# Mutating a nanobody against a RelE/ParE family toxin

The target is a type II toxin-antitoxin system RelE/ParE family toxin from the DPANN group.

Target sequence: MPYVLRPTSEFLKDIGRLDKSIRVIVEKRLERIKENPRLSKPLEHEANCYTERIKNFRIVFEVKGEEIILYRIRKRKQAYLS

Starting nanobody (VHH), numbered sequentially along the chain: QVQLAETGGGLVQPGGARTLSCAASESVSSIYKLGWYRQAPGKPRELVAEIRRSGEIRYGDSLKGRFTISRDNAANTVNLQMNNLAPEDTALYYCNAIDSRGKFAKDYWGQGTQVTVSS

This is the structural model for those sequences.
Amino acid sequence: MPYVLRPTSEFLKDIGRLDKSIRVIVEKRLERIKENPRLSKPLEHEANCYTERIKNFRIVFEVKGEEIILYRIRKRKQAYLS
Amino acid sequence: QVQLAETGGGLVQPGGARTLSCAASESVSSIYKLGWYRQAPGKPRELVAEIRRSGEIRYGDSLKGRFTISRDNAANTVNLQMNNLAPEDTALYYCNAIDSRGKFAKDYWGQGTQVTVSS
Repeated sequence: MPYVLRPTSEFLKDIGRLDKSIRVIVEKRLERIKENPRLSKPLEHEANCYTERIKNFRIVFEVKGEEIILYRIRKRKQAYLS
Repeated sequence: QVQLAETGGGLVQPGGARTLSCAASESVSSIYKLGWYRQAPGKPRELVAEIRRSGEIRYGDSLKGRFTISRDNAANTVNLQMNNLAPEDTALYYCNAIDSRGKFAKDYWGQGTQVTVSS
């Protein structure tokens, strides 16, 4: 299914703050997410919301029909890593 | 880059009707999503209506079935028919396009057209 990536303004700020090496990895992973977003880890208590881990970061997004709303790129806290 | 130009605003009496039109610089049949939003003074911008490239339509919750969006491929416009207008419909109405051709979808906005419903 051809999904459309729709970033929030917060997501665009988050991706802009990444160094280049991480940004390249994130952009490649977004292509994989676009191909099959439901393979990412679902968030509890949030229907159609997912996270995708990349090194020390996670991408938070929601699937709405054919759109993928890209909310945030958050740095992972060591105490909460699983 | 998508350029959008709204027309059709103005003063309308309560109960009246009006059609807003939005001309696009790109083919309206190829744009992923086209829509109308409105913003009244002191209120957040809200969805009025949107139409996807597929023809799928969605309306804002507060419109009570009074508004109709359509796409005119020959004129290359997206139109909003507004019926039974009330003072609460007074707002600046914006045309919006979502272009999905790049890596990220991009929103484009017109300058807006004012609709004022007198009491």

All structures and mutation effects described here are computational predictions, not measurements.

## A105Y

Replacing alanine with tyrosine at position 105, in the nanobody's CDR3 loop, is predicted to impair binding severely. The backbone of A105 hydrogen-bonds to the backbone of target L5, which lies in a strand. With tyrosine, the nanobody cannot be placed reliably on the target. A backbone bond needs the chains close together, and a large ring may prevent that. The starting design remains the parent sequence.

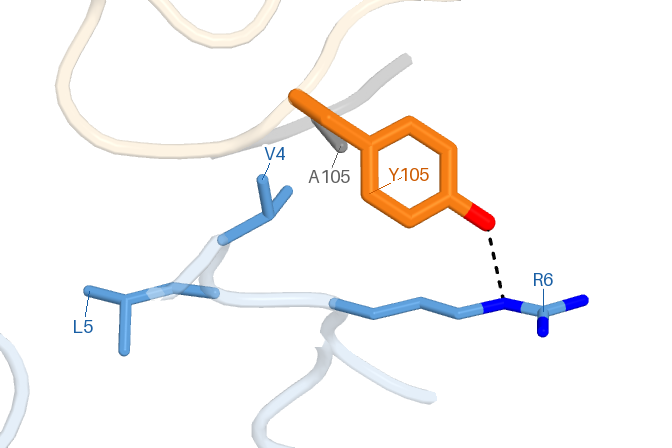
A105Y beside target V4, L5 and R6, with the old side chain in gray, the new one in orange and target residues in blue. In every panel, a dashed line is a polar contact in that particular model; only those that persist from model to model count as bonds in the text.

## K33R

The CDR1 variant K33R is a poorer predicted binder. The original lysine forms a salt bridge with target E67 while sitting near the positive charge of target R6. Arginine preserves the charge, yet the modelled complex becomes uncertain. Its broader guanidinium group may be harder to accommodate next to another arginine, and K33 stays.

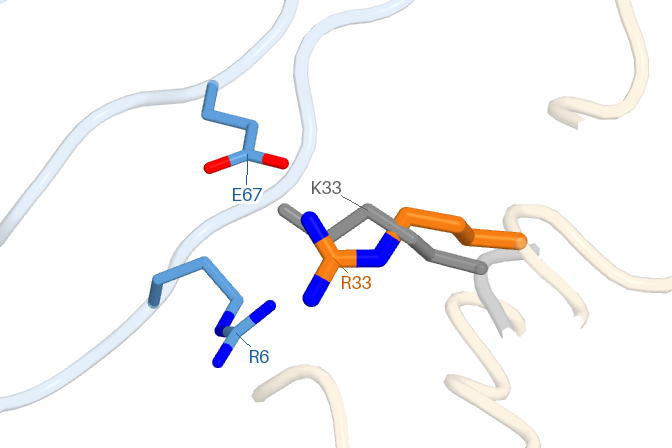
K33R with target R6 and E67.

## F104G

Mutating F104 in CDR3 to glycine is expected to reduce affinity sharply. The phenylalanine rests against a hydrophobic patch formed by target L5, P7, F11, L12, L30 and L70. The glycine variant has no dependable binding geometry, probably because it leaves that patch uncovered and makes the loop more flexible.

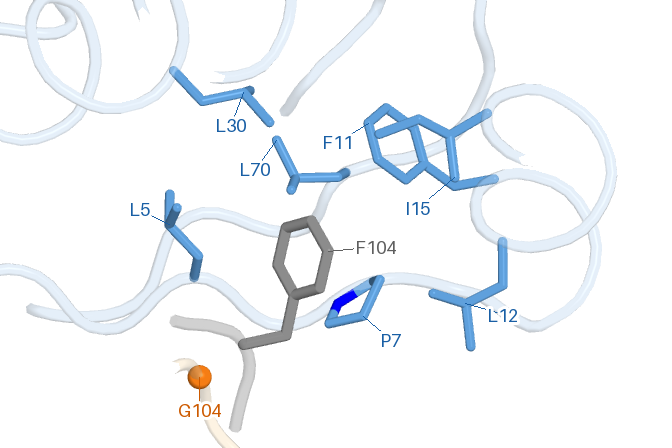
F104G, overlaid on the parent's pose, with target L5, P7, F11, L12, I15, L30 and L70.

## I98D

With aspartate in place of I98 in CDR3, the nanobody is expected to be a much weaker binder. Isoleucine only grazes target R6, and although aspartate offers that arginine an opposite charge, no trustworthy arrangement emerges. So light a contact hardly explains the loss. The isoleucine may also help support the shape of CDR3.

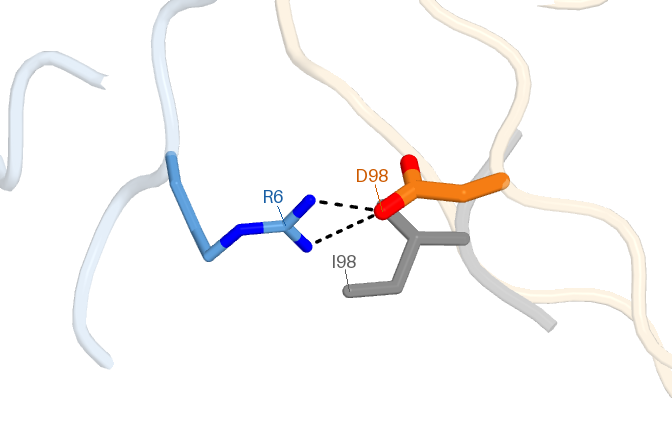
I98D next to target R6.

## Y32N

Y32N, in CDR1, is predicted to impair binding greatly. The tyrosine lies against target V4, E66 and E67 and hydrogen-bonds to both glutamates. Asparagine can also form hydrogen bonds, but this variant's position on the target is unclear. It likely lacks the reach and broad surface of the ring.

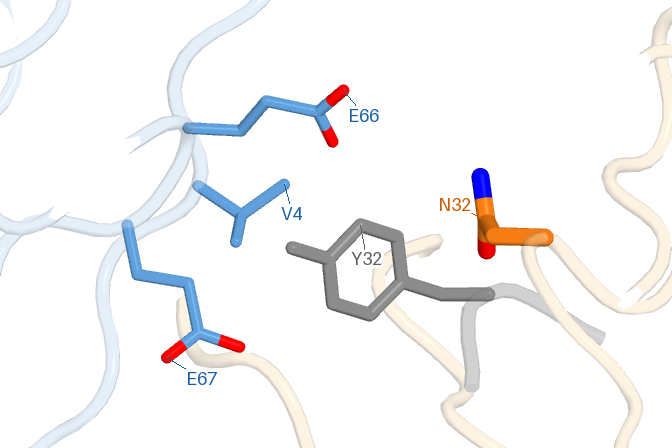
Y32N with target V4, E66 and E67.

## A105Q

Glutamine at CDR3 position 105 makes a far poorer predicted binder. Where alanine allows a backbone hydrogen bond to target L5, glutamine gives no reliable complex. A flexible polar side chain thus fares much like the aromatic tyrosine, suggesting that size is the shared problem.

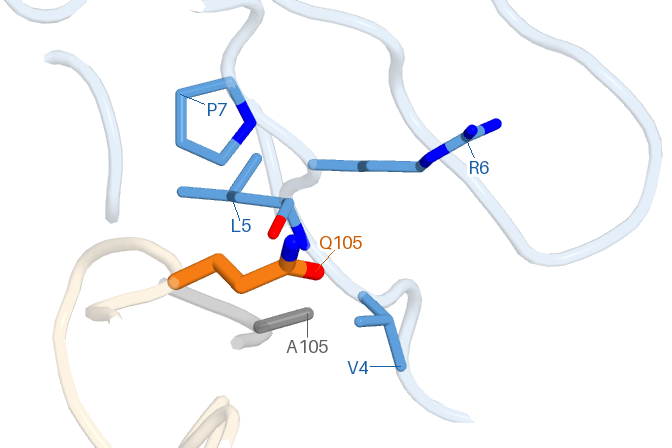
A105Q alongside target V4, L5, R6 and P7.

## Y32R

Changing the nanobody's Y32 to arginine is expected to reduce affinity substantially. A positive charge could in principle pair with target E66 and E67, but the prediction settles on no convincing placement. Charge alone apparently cannot replace the tyrosine's fit against those glutamates and target V4.

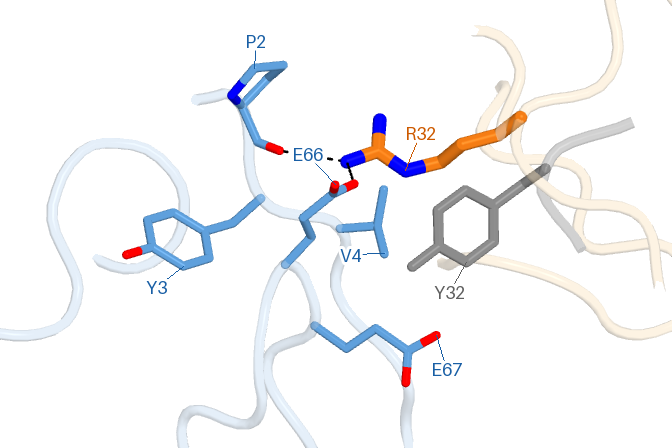
Y32R with target P2, Y3, V4, E66 and E67.

## Y32Q

The Y32Q variant is expected to be a much weaker binder. Glutamine reaches farther than asparagine, but it too leaves the interface unresolved, with no assurance that the contacts to target V4, E66 and E67 survive. The missing aromatic ring is a plausible common cause. The parent sequence is still the starting design.

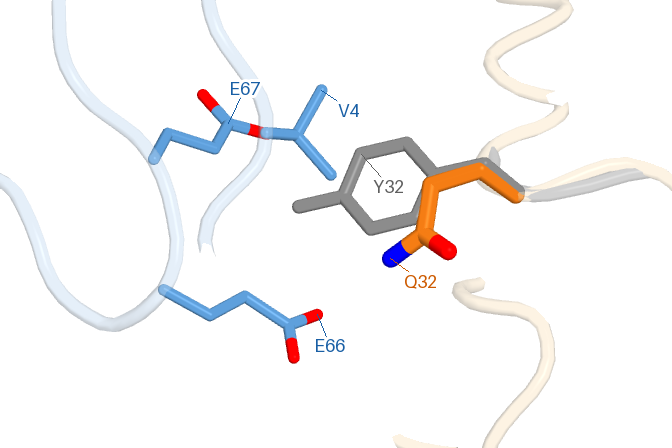
Y32Q, overlaid on the parent's pose, with target V4, E66 and E67.

## K103L

Swapping K103 in CDR3 for leucine is predicted to improve binding. Lysine touches target E27 and forms a salt bridge with it. Leucine gives up the bridge but nestles against E27, L30 and E31 on a target helix, as well as L5 on the target strand.

An exposed salt bridge often contributes little because water competes for both charges. Covering the target's leucines and the carbon portions of its glutamates is probably worth more here. K103L enters the parent sequence.

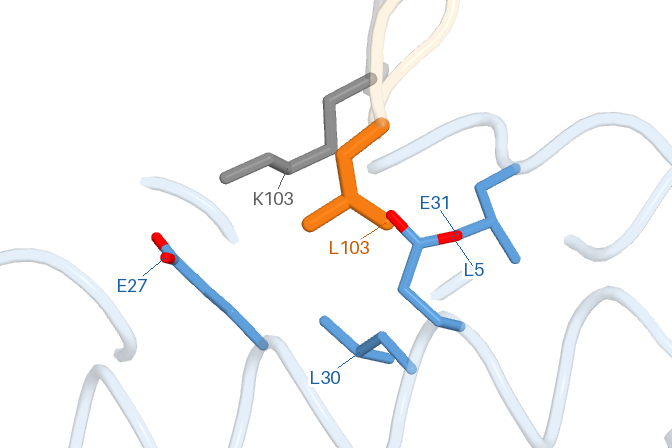
K103L with target L5, E27, L30 and E31.

## D107E

The CDR3 mutation D107E is expected to enhance affinity. Aspartate forms a salt bridge with target R6, whereas glutamate, one methylene longer, makes no persistent contact with the target. The contacts do not explain this gain. D107E is carried forward alongside K103L.

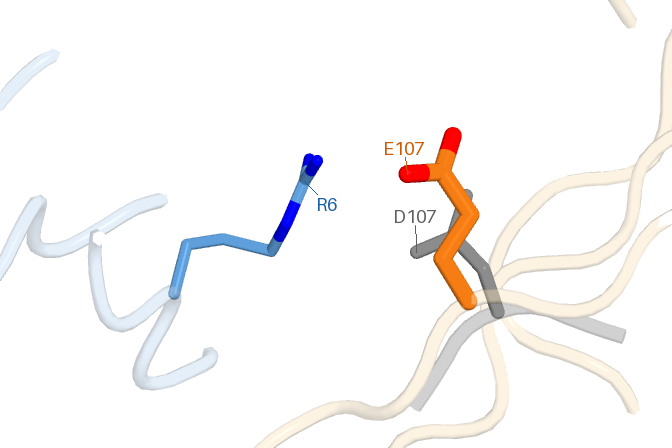
D107E and target R6.

## I31L

Exchanging I31 in CDR1 for leucine leaves predicted binding about the same. Neither residue consistently touches the target, and the two are alike in size and hydrophobicity, so the interface probably has little to respond to. The parent sequence keeps I31.

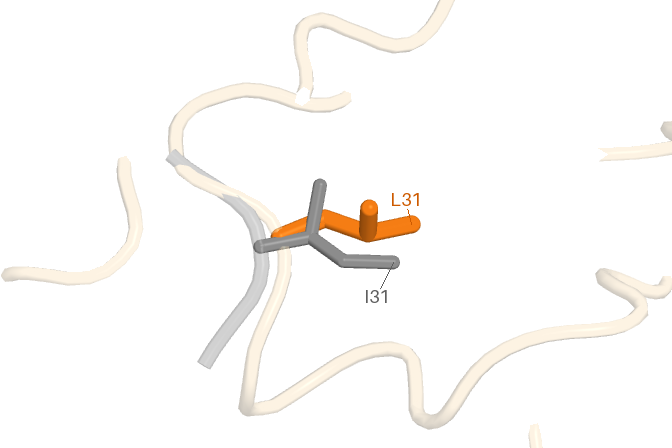
I31L, with no target residue close enough to be drawn.

## I98D with K103L and D107E

Introduced into the current parent sequence, I98D gives a far poorer predicted binder. Here isoleucine leans against target R6, and aspartate does form a salt bridge with that arginine. Meanwhile, the bridge between nanobody K33 and target E67 disappears.

The new charge may disturb the neighbouring ion pairs, or pay too much to shed its water where a hydrophobic residue fits. Either would be consistent with the large loss in both backgrounds. A new salt bridge has to be weighed against what it displaces.

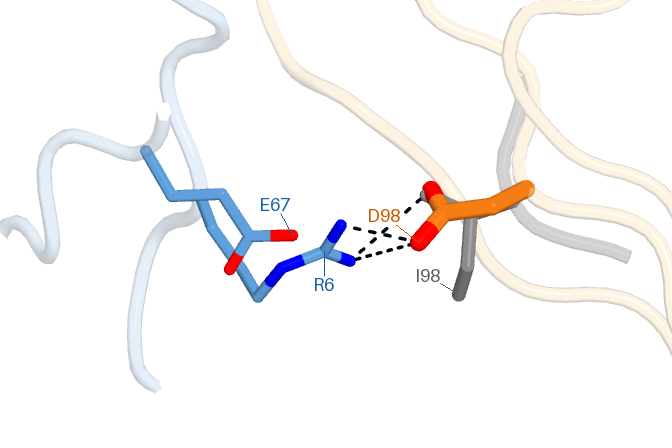
I98D with target R6 and E67.

## L103K

Restoring lysine at nanobody position 103 is expected to reduce affinity. The salt bridge to target E27 returns, but leucine's snug fit against target L5, E27, L30 and E31 is lost. The preference for leucine therefore holds with either aspartate or glutamate at nanobody position 107, and L103 stays.

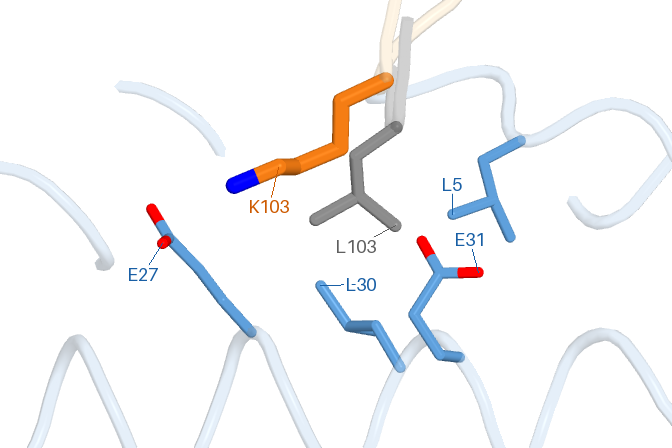
L103K with target L5, E27, L30 and E31.

## Y32F

With phenylalanine at position 32, the nanobody is expected to be a weaker binder. The ring still meets target V4, E66 and E67, but without the hydroxyl the hydrogen bonds to the glutamates are gone. Elsewhere, nanobody F104 loses a contact with target I15 that it makes in the current parent.

The penalty is milder than those seen earlier for asparagine, arginine and glutamine. This suggests that the ring and the hydroxyl each contribute.

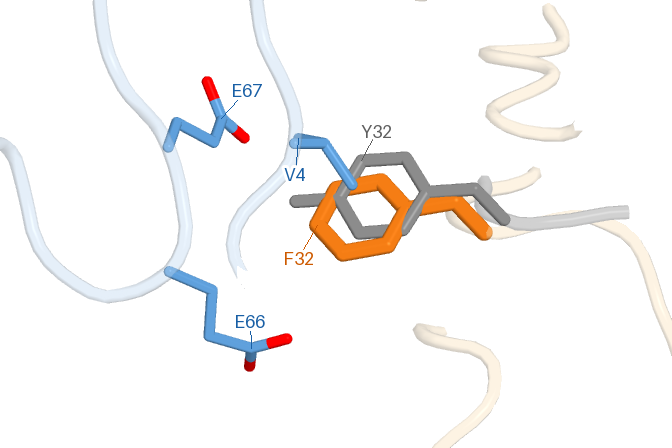
Y32F with target V4, E66 and E67.

## L103Y

L103Y, in CDR3, is predicted to impair binding. Tyrosine sits against target L5 and E31 and hydrogen-bonds to E31 and the backbone of E27. Nanobody E107 also gains a salt bridge with target R6. However, leucine's close packing with target E27 and L30 is lost, and the added polar interactions seem not to compensate. The parent sequence retains leucine.

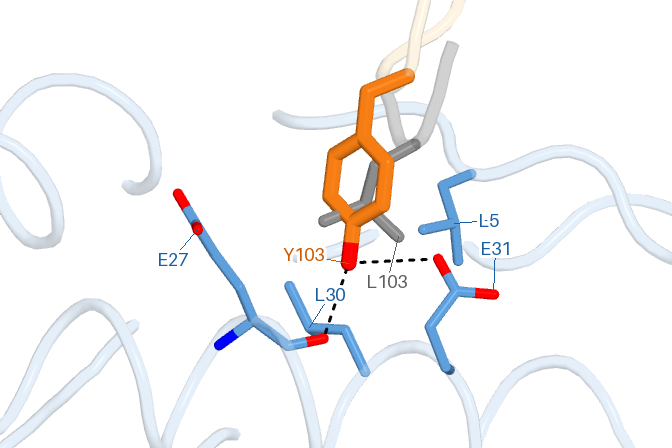
L103Y with target L5, E27, L30 and E31.

## Y32D

Aspartate at CDR1 position 32 is expected to reduce affinity drastically. Tyrosine's contacts with target V4, E66 and E67 give way to a complex too uncertain to interpret. As with the other nonaromatic replacements, losing the ring is the likely cause, and repulsion from the target's glutamates may add to it.

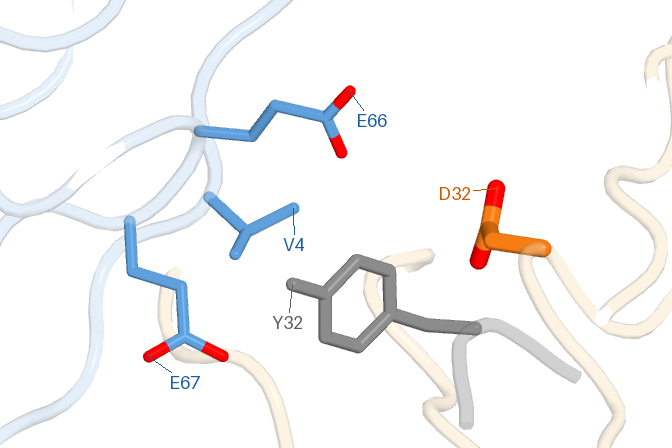
Y32D with target V4, E66 and E67.

## F104L

Replacing F104 in CDR3 with leucine yields a better predicted binder. In the parent sequence, phenylalanine contacts target L5, P7, F11, L12, I15, L30 and L70. Leucine keeps only L5 and P7, so the contacts alone do not account for the improvement.

One possibility is that leucine fits with less strain while still supplying the hydrophobic side chain that glycine lacks. F104L is kept.

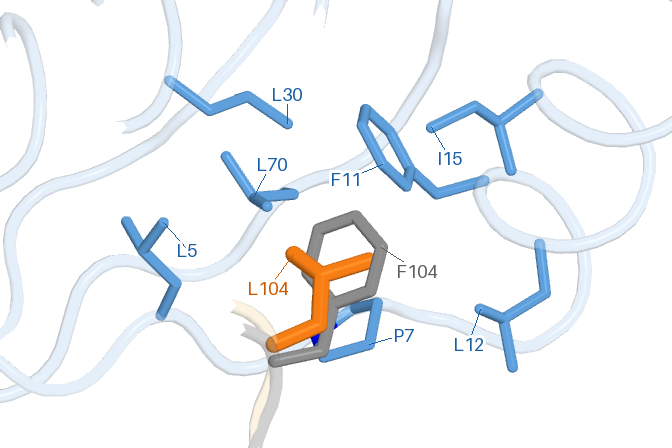
F104L with target L5, P7, F11, L12, I15, L30 and L70.

## K103L, F104L and D107E together

The best design overall carries these three CDR3 mutations. It is expected to be a much stronger binder than the starting nanobody, and its interface is modelled with confidence.

Final sequence: QVQLAETGGGLVQPGGARTLSCAASESVSSIYKLGWYRQAPGKPRELVAEIRRSGEIRYGDSLKGRFTISRDNAANTVNLQMNNLAPEDTALYYCNAIDSRGLLAKEYWGQGTQVTVSS

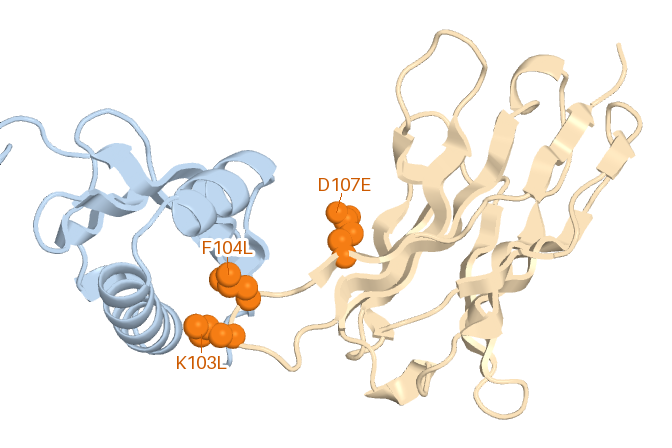
The whole final complex, with the target in pale blue, the nanobody in pale orange and the side chains that differ from the start as orange spheres.

## What this target wants from a binder

Around target V4, E66 and E67, the predictions favor tyrosine at nanobody position 32, offering both a ring and a hydroxyl. They prefer lysine to arginine at position 33, where it pairs with target E67. Nanobody R52 in CDR2 bridges to both glutamates and nanobody S100 touches target V4, though neither position is tested by mutation.

Along the target strand, they favor hydrophobic I98 on the nanobody against target R6, and a small alanine at position 105, whose backbone bonds to target L5. Leucine is the preferred residue among those tried at nanobody positions 103 and 104: the first spans target L5 and the helix bearing E27, L30 and E31, while the second covers target L5 and P7. Glutamate is favored over aspartate at 107, with no clear explanation in the contacts.

On the nanobody, the predictions argue against replacing Y32, adding bulk at 105, stripping 104 down to glycine or putting aspartate at 98. They also discourage trading a good hydrophobic fit at 103 for extra salt bridges or hydrogen bonds.